The target is a bacterial YCII-related domain-containing protein.

Target sequence: MFIFVLTYQKPLSEVEKYLGMHRTYLDINYKEGYFIASGRQDPRTGGVILCRAATKELALEIMKADPFYINKVATYDIIEFLPTKYADGFDRFI

Starting nanobody, numbered sequentially along the chain: QVQLVESGGGLVQAGGSLRLSCAASGYTSGTTFEGWYRQAPGKERELVAGIFIRYDSTYYADSVKGRFTISRDNAKNTVYLQMNSLKPEDTAVYYCAAFRAGPDDEWYWGQGTQVTVSS

Structure prediction before any mutation:
């Protein structure tokens, strides 16, 4: 399982120009079953995406398809972890 | 290496139409995004329309929604931008671009084609 941590590299005014494209990217990856949850950081310095993918190679392909990544609006840090303890109902995402 | 060649630019009256073409050669399966950017004098280059190849989805800047249409002919390896209801503010150099993800990410740019919309 993967955590994508996005850090904005441009002012928020520039980020907002790409938000519609980024939301489309998110919607597609939710529909495909790769994304579990996502949200804005507080303070608004970036975002976080919880992603499931069979391999790290697939997770990187998914990450590099983000308009924010492609247009250098944000950088990504990727954390891979194995969920060994989780809340009731979360097992459907494993 | 990918080479991109734009065509179809020119002078047109306001309310008119133009169709831009971007022929790609040397294409590889690694391309994930193709788009049209524009740059007016004294302004930054801006994304006008794009195709997310892996998702078969398109995107438009708010300023062109409903007027411009991006499409792709896979057999010809060509991306089109149909520009309808053109306005003087659409006057710019239009660039075709492609993004290839890999160990080293790569951007490919055309030379640009001038679009001038007269009032």
């Amino acid at each position: 399982m993967f955590i994508f941590v996005l850090t904005y590299q441009k002012p928020l005014s520039e980020v907002e120009k790409y938000l519609g494209m980024h939301r489309t990217y998110l919607d597609i990856n939710y529909k495909e079953g790769y994304f579990i949850a996502s949200g804005r950081q507080d303070p608004r310095t970036g975002g976080v995406i919880l992603c499931r993918a069979a391999t790290k190679e697939l997770a990187l392909e998914i990450m590099k398809a983000d308009p924010f990544y492609i247009n250098k609006v944000a950088t990504y840090d990727i954390i891979e972890f194995l969920p060994t303890k989780y809340a009731d109902g979360f097992d459907r995402f494993i | 290496q990918v080479q991109l060649v734009e065509s179809g630019g020119g002078l047109v009256q306001a309310g008119g139409s133009l169709r831009l073409s971007c022929a790609a050669s040397g294409y590889t399966s690694g391309t994930t995004f193709e788009g049209w950017y524009r740059q007016a004098p004294g302004k930054e280059r801006e994304l006008v329309a794009g195709i997310f190849i892996r998702y078969d989805s398109t995107y438009y800047a708010d300023s062109v929604k409903g007027r411009f249409t991006i499409s792709r002919d896979n057999a010809k390896n060509t991306v089109y931008l149909q520009m309808n209801s053109l306005k003087p503010e659409d006057t710019a150099v239009y660039y075709c671009a492609a993004f290839r993800a890999g160990p080293d990410d790569e951007w490919y740019w055309g030379q640009g084609t001038q679009v001038t919309v007269s009032s």

Nothing here was tested in an assay; all structures and effects on binding are a model's predictions.

## Variant 1: F33V

With F33V in CDR1, the binder is predicted to bind better. Valine keeps phenylalanine's contact with target Ile70, but the pose shifts. Binder Thr32 reaches target Ala65 as binder Tyr55 leaves it, and binder Phe52 gains target Tyr25 and Ile28. The smaller side chain may let the surfaces settle together. This becomes the parent, the best design so far and the base for further substitutions.

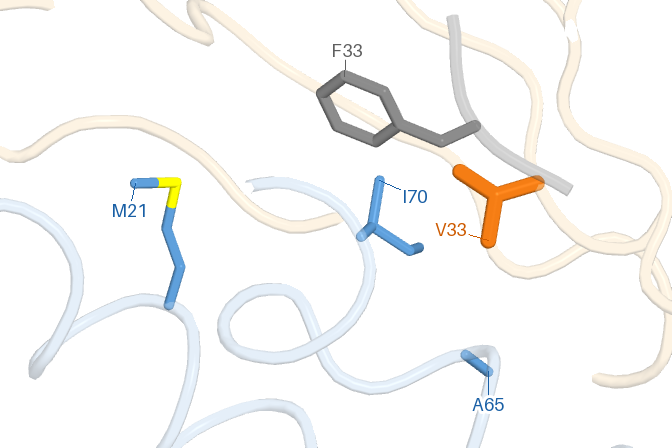
F33V near target Met21, Ala65 and Ile70, with the old side chain gray, the new one orange and target residues blue. Only one of the repeated predictions is pictured each time, with dashes for its possible hydrogen bonds; the text counts only contacts that most of the models share.

## Variant 2: S57T and G102A

The predicted affinity of the S57T, G102A variant falls far behind the parent's. In the parent, CDR2's Ser57 rests on target Ile28, and the backbone of CDR3's Gly102 hydrogen-bonds to target Lys64. Added bulk could disturb either site, but the model cannot place this variant reliably, so the cause is unclear. The parent stays.

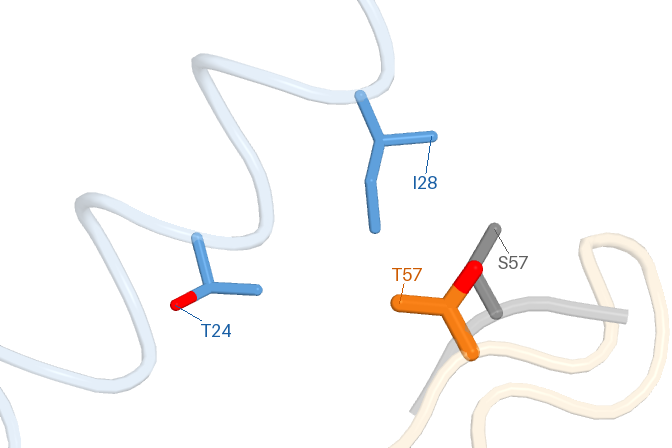
S57T beside target Thr24 and Ile28.

## Variant 3: Y59R

Modelled binding for Y59R seems far weaker than for the parent, which is kept. CDR2's Tyr59 lies against target Met21, Thr24 and Pro67, while the arginine variant finds no dependable pose. A flexible, charged side chain is probably a poor replacement for a flat ring on this largely nonpolar patch.

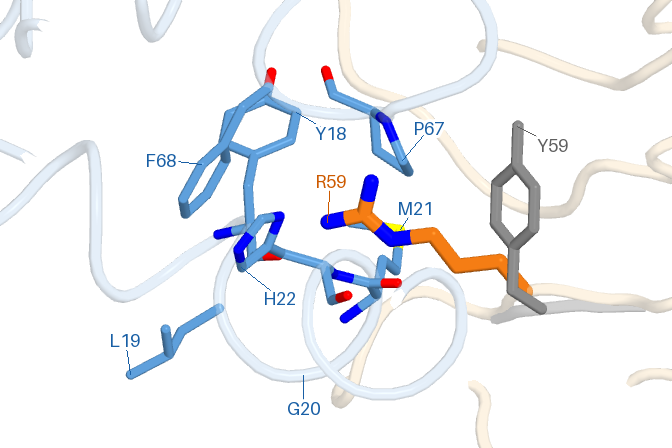
Y59R laid onto the parent's pose, near target residues including Gly20, Met21 and Pro67.

## Variant 4: F52Y and G102Y

If F52Y and G102Y are made, the binder is expected to bind far worse, and the pair is dropped. CDR2's Phe52 contacts target Tyr25, Ile28, Ala65 and Pro67, where a hydroxyl might be unwelcome. Replacing Gly102 could again upset its backbone bond to target Lys64. No trustworthy pose emerges, and the two effects cannot be separated.

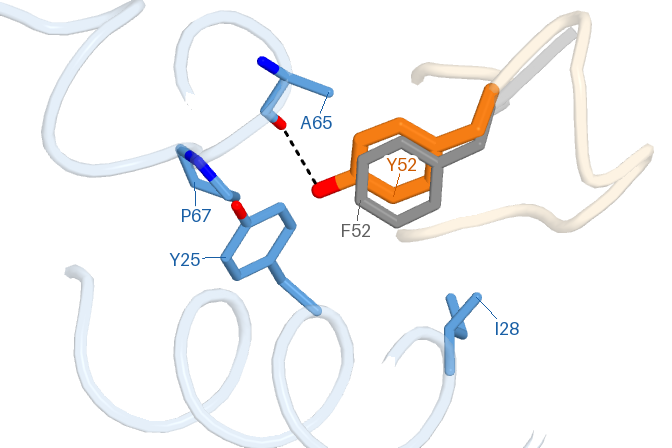
F52Y among target Tyr25, Ile28, Ala65 and Pro67.

## Variant 5: W107M

The computed affinity of W107M comes out ahead, making it the new parent. CDR3's Trp107 packs against target Ile70, whereas methionine only grazes it. The contacts do not explain the gain, though they suggest that a large ring is unnecessary here.

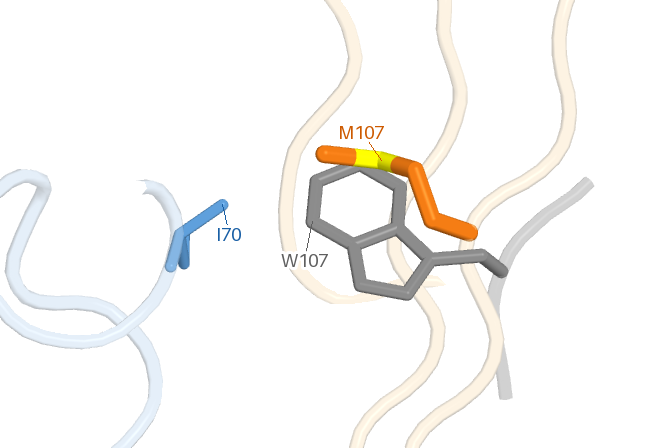
W107M next to target Ile70.

## Variant 6: S57R

Predicted binding strength for S57R is lower than for the parent, so serine stays. Arginine still touches target Ile28 but brings a positive charge close to target Lys31, and binder Thr32 loses target Ala65. Repulsion between like charges is a plausible cause.

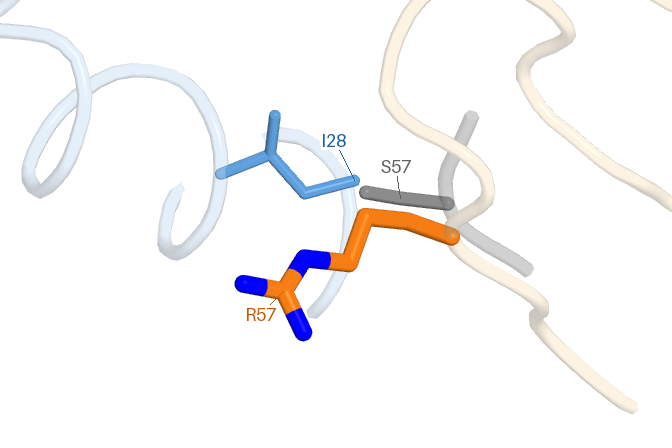
S57R beside target Ile28.

## Variant 7: T32R and A101L

With T32R and A101L, the binder is predicted to bind far worse, and neither is kept. In CDR1, Thr32 rests on target Ala65, while arginine merely brushes target Glu61. In CDR3, leucine adds target Glu61 to Ala101's contact with target Lys64. However, binder Gly102 loses its backbone bond to that lysine, and binder Asp105 stops packing on target Tyr69. The two larger side chains together may push CDR3 out of position.

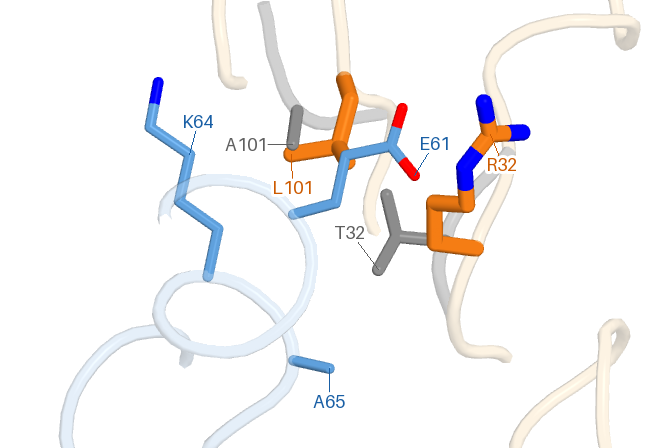
T32R and A101L near target Glu61, Lys64 and Ala65.

## Variant 8: Y55F

The modelled affinity of Y55F beats the parent's, and the substitution carries forward. Removing this CDR2 hydroxyl costs a hydrogen bond to target Asn29, but the ring stays on target Ile28, Glu32 and Tyr34. Binder Phe52 trades target Tyr25, Ile28 and Pro67 for Ile62, and binder Arg54 gains target Leu58. The hydrogen bond may have held the loop in a less favorable position.

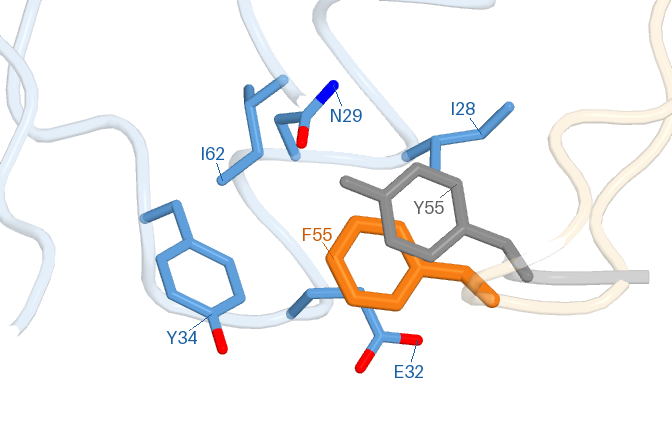
Y55F among target Ile28, Asn29, Glu32, Tyr34 and Ile62.

## Variant 9: F52H

Binding for F52H is computed to be weaker, leaving the parent in place. Phenylalanine touches target Ile62 and Ala65, but histidine keeps only Ala65. Binder Thr32, Arg54 and Phe55 also lose target Ala65, Leu58 and Ile28, respectively. A more polar ring seems ill suited to these nonpolar neighbors.

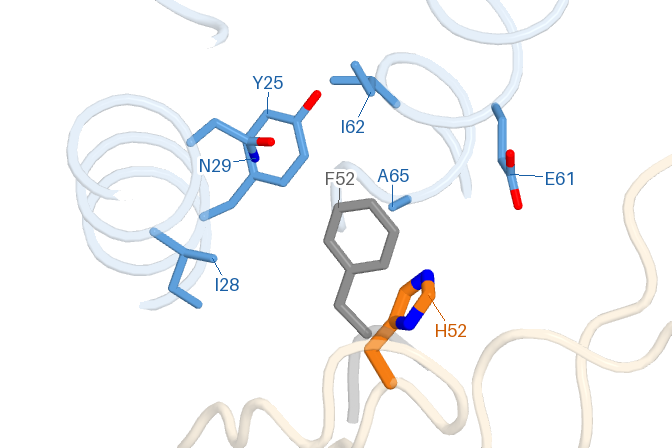
F52H near target residues including Ile28, Ile62 and Ala65.

## Variant 10: F55Y and S57A

If F55Y and S57A are made, the model expects worse binding, so the parent stands. Tyrosine restores the hydrogen bond to target Asn29, and alanine touches target Ile28 as serine did. Binder Phe52 swaps target Ile62 for Tyr25, while binder Arg54 stops packing on target Leu58 and Glu61. This partly reverses the Y55F rearrangement, although S57A may contribute too.

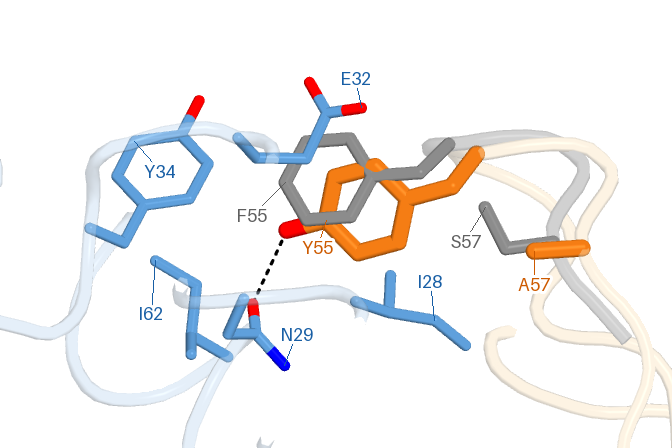
F55Y and S57A near target Ile28, Asn29, Glu32, Tyr34 and Ile62.

## Variant 11: T32I and T58A

The predicted affinity of the T32I, T58A variant comes out ahead, and it becomes the parent. Where Thr32 touched target Ala65, isoleucine also reaches Glu61 and Lys64, whose side chains offer nonpolar stems beneath their charged tips. CDR2 position 58 only skims target Thr24 and Ile28, before and after. The wider packing is a plausible explanation, but neither substitution is tried alone.

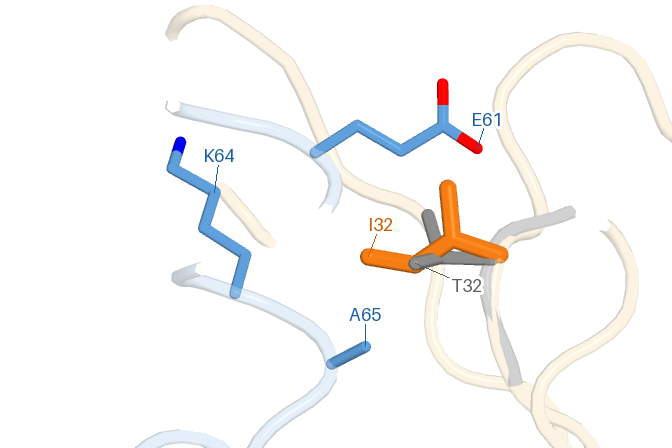
T32I beside target Glu61, Lys64 and Ala65.

## Variant 12: Y59P

Predicted binding for Y59P is far weaker, and tyrosine is retained. Proline keeps target Met21 and Thr24 but loses Pro67. Binder Phe52 moves from target Ile62 to Tyr25 and Ile28, and binder Arg54 no longer packs on target Leu58 or Glu61. As with Y59R, losing the broad ring probably matters, and proline may also strain the backbone.

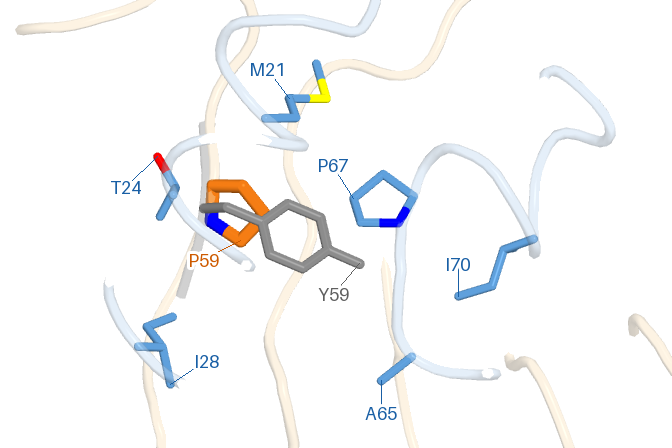
Y59P near target residues including Met21, Thr24 and Pro67.

## Variant 13: F52I and P103E

With F52I and P103E, the binder is expected to bind better, and both carry forward. Isoleucine keeps phenylalanine's contact with target Ala65 and exchanges Ile62 for Ile28, so a branched hydrocarbon appears to suit the site. CDR3 position 103 makes no lasting target contact as proline or glutamate. It could still affect the loop's shape, so the credit cannot be assigned.

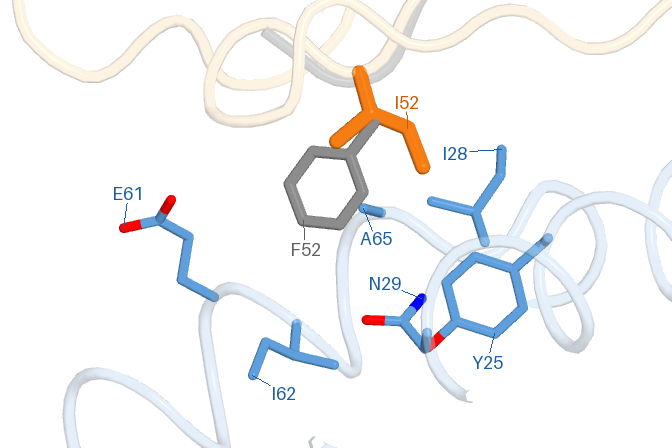
F52I near target residues including Ile28, Ile62 and Ala65.

## Variant 14: F55Y and F99G

The computed affinity of the F55Y, F99G variant trails far behind, and the parent stays. Tyrosine again hydrogen-bonds to target Asn29. CDR3's Phe99 spans target Lys64, Tyr69 and Ile70, none of which glycine holds. Binder Met107 moves onto that isoleucine, but binder Ile32 loses target Ala65, and binder Ala101 and Asp105 stop packing on target Lys64. The missing ring likely undermines CDR3, though F55Y may share the blame.

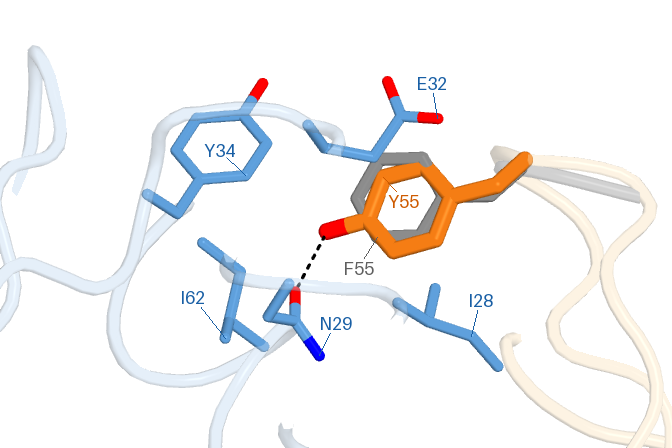
F55Y among target Ile28, Asn29, Glu32, Tyr34 and Ile62.

## Variant 15: R54Y

Modelled binding strength for R54Y is lower, so arginine remains. CDR2's Arg54 packs on target Leu58 and Glu61 and forms a salt bridge with the glutamate. Tyrosine gives all this up for a glancing touch on target Tyr34, which probably accounts for the decline.

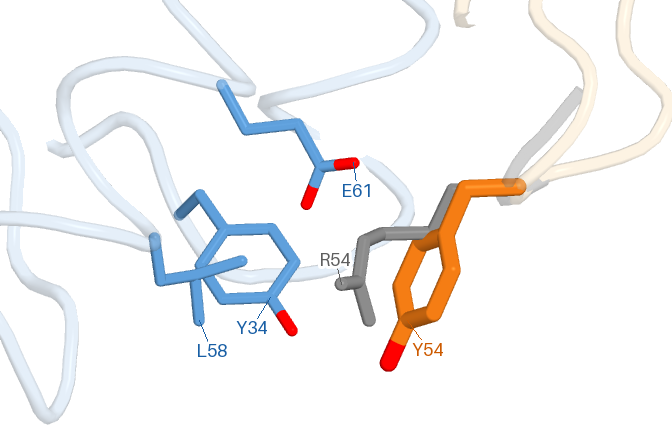
R54Y near target Tyr34, Leu58 and Glu61.

## Variant 16: I32E and M107F

If I32E and M107F are made, the binder is predicted to bind worse, and the parent is kept. Glutamate loses isoleucine's contacts with target Lys64 and Ala65 and sits against the like-charged target Glu61. Phenylalanine packs on target Ile70, which methionine only grazed, and binder Ile52 gains target Tyr25. Repulsion may be responsible, but the earlier result at binder position 107 also favored methionine over a ring.

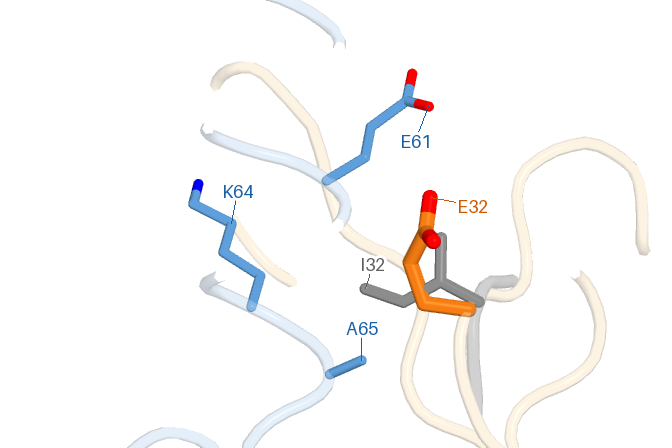
I32E beside target Glu61, Lys64 and Ala65.

## What this target wants

The best design is variant 13, which combines T32I, F33V, F52I, Y55F, T58A, P103E and W107M. It has a confidently modelled interface and is predicted to bind far better than the starting nanobody.

Final sequence: QVQLVESGGGLVQAGGSLRLSCAASGYTSGTIVEGWYRQAPGKERELVAGIIIRFDSAYYADSVKGRFTISRDNAKNTVYLQMNSLKPEDTAVYYCAAFRAGEDDEMYWGQGTQVTVSS

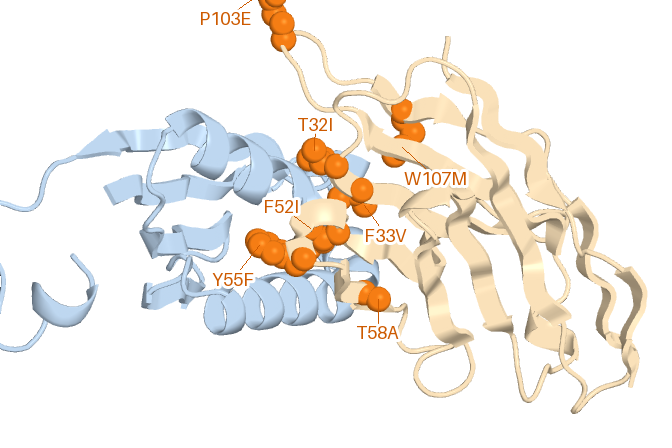
The final complex, with the target pale blue, the binder pale orange and side chains that differ from the start as orange spheres.

The predictions favor nonpolar side chains matched to the target's helical face. Compact, branched residues suit binder positions 32, 33 and 52, around target Ala65. Rings suit three other binder positions: Phe55 against target Ile28, Glu32 and Tyr34, Tyr59 against target Met21, Thr24 and Pro67, and Phe99 against target Lys64, Tyr69 and Ile70.

The favored designs also keep the salt bridges from binder Arg54 to target Glu61 and from binder Asp105 to target Lys64, along with binder Gly102's backbone bond to that lysine. In the framework, Leu47 packs on target Tyr18 and Met21, and Tyr37 hydrogen-bonds to target Asn71, though neither binder residue was varied.

The predictions discourage like charges near target Lys31 or Glu61, polar rings at binder position 52 and, on evidence from paired substitutions only, extra bulk at binder positions 101 and 102. An added contact is not always a gain: the model prefers Phe55 to a hydrogen-bonding tyrosine, and Met107 to a tryptophan that touches the target more.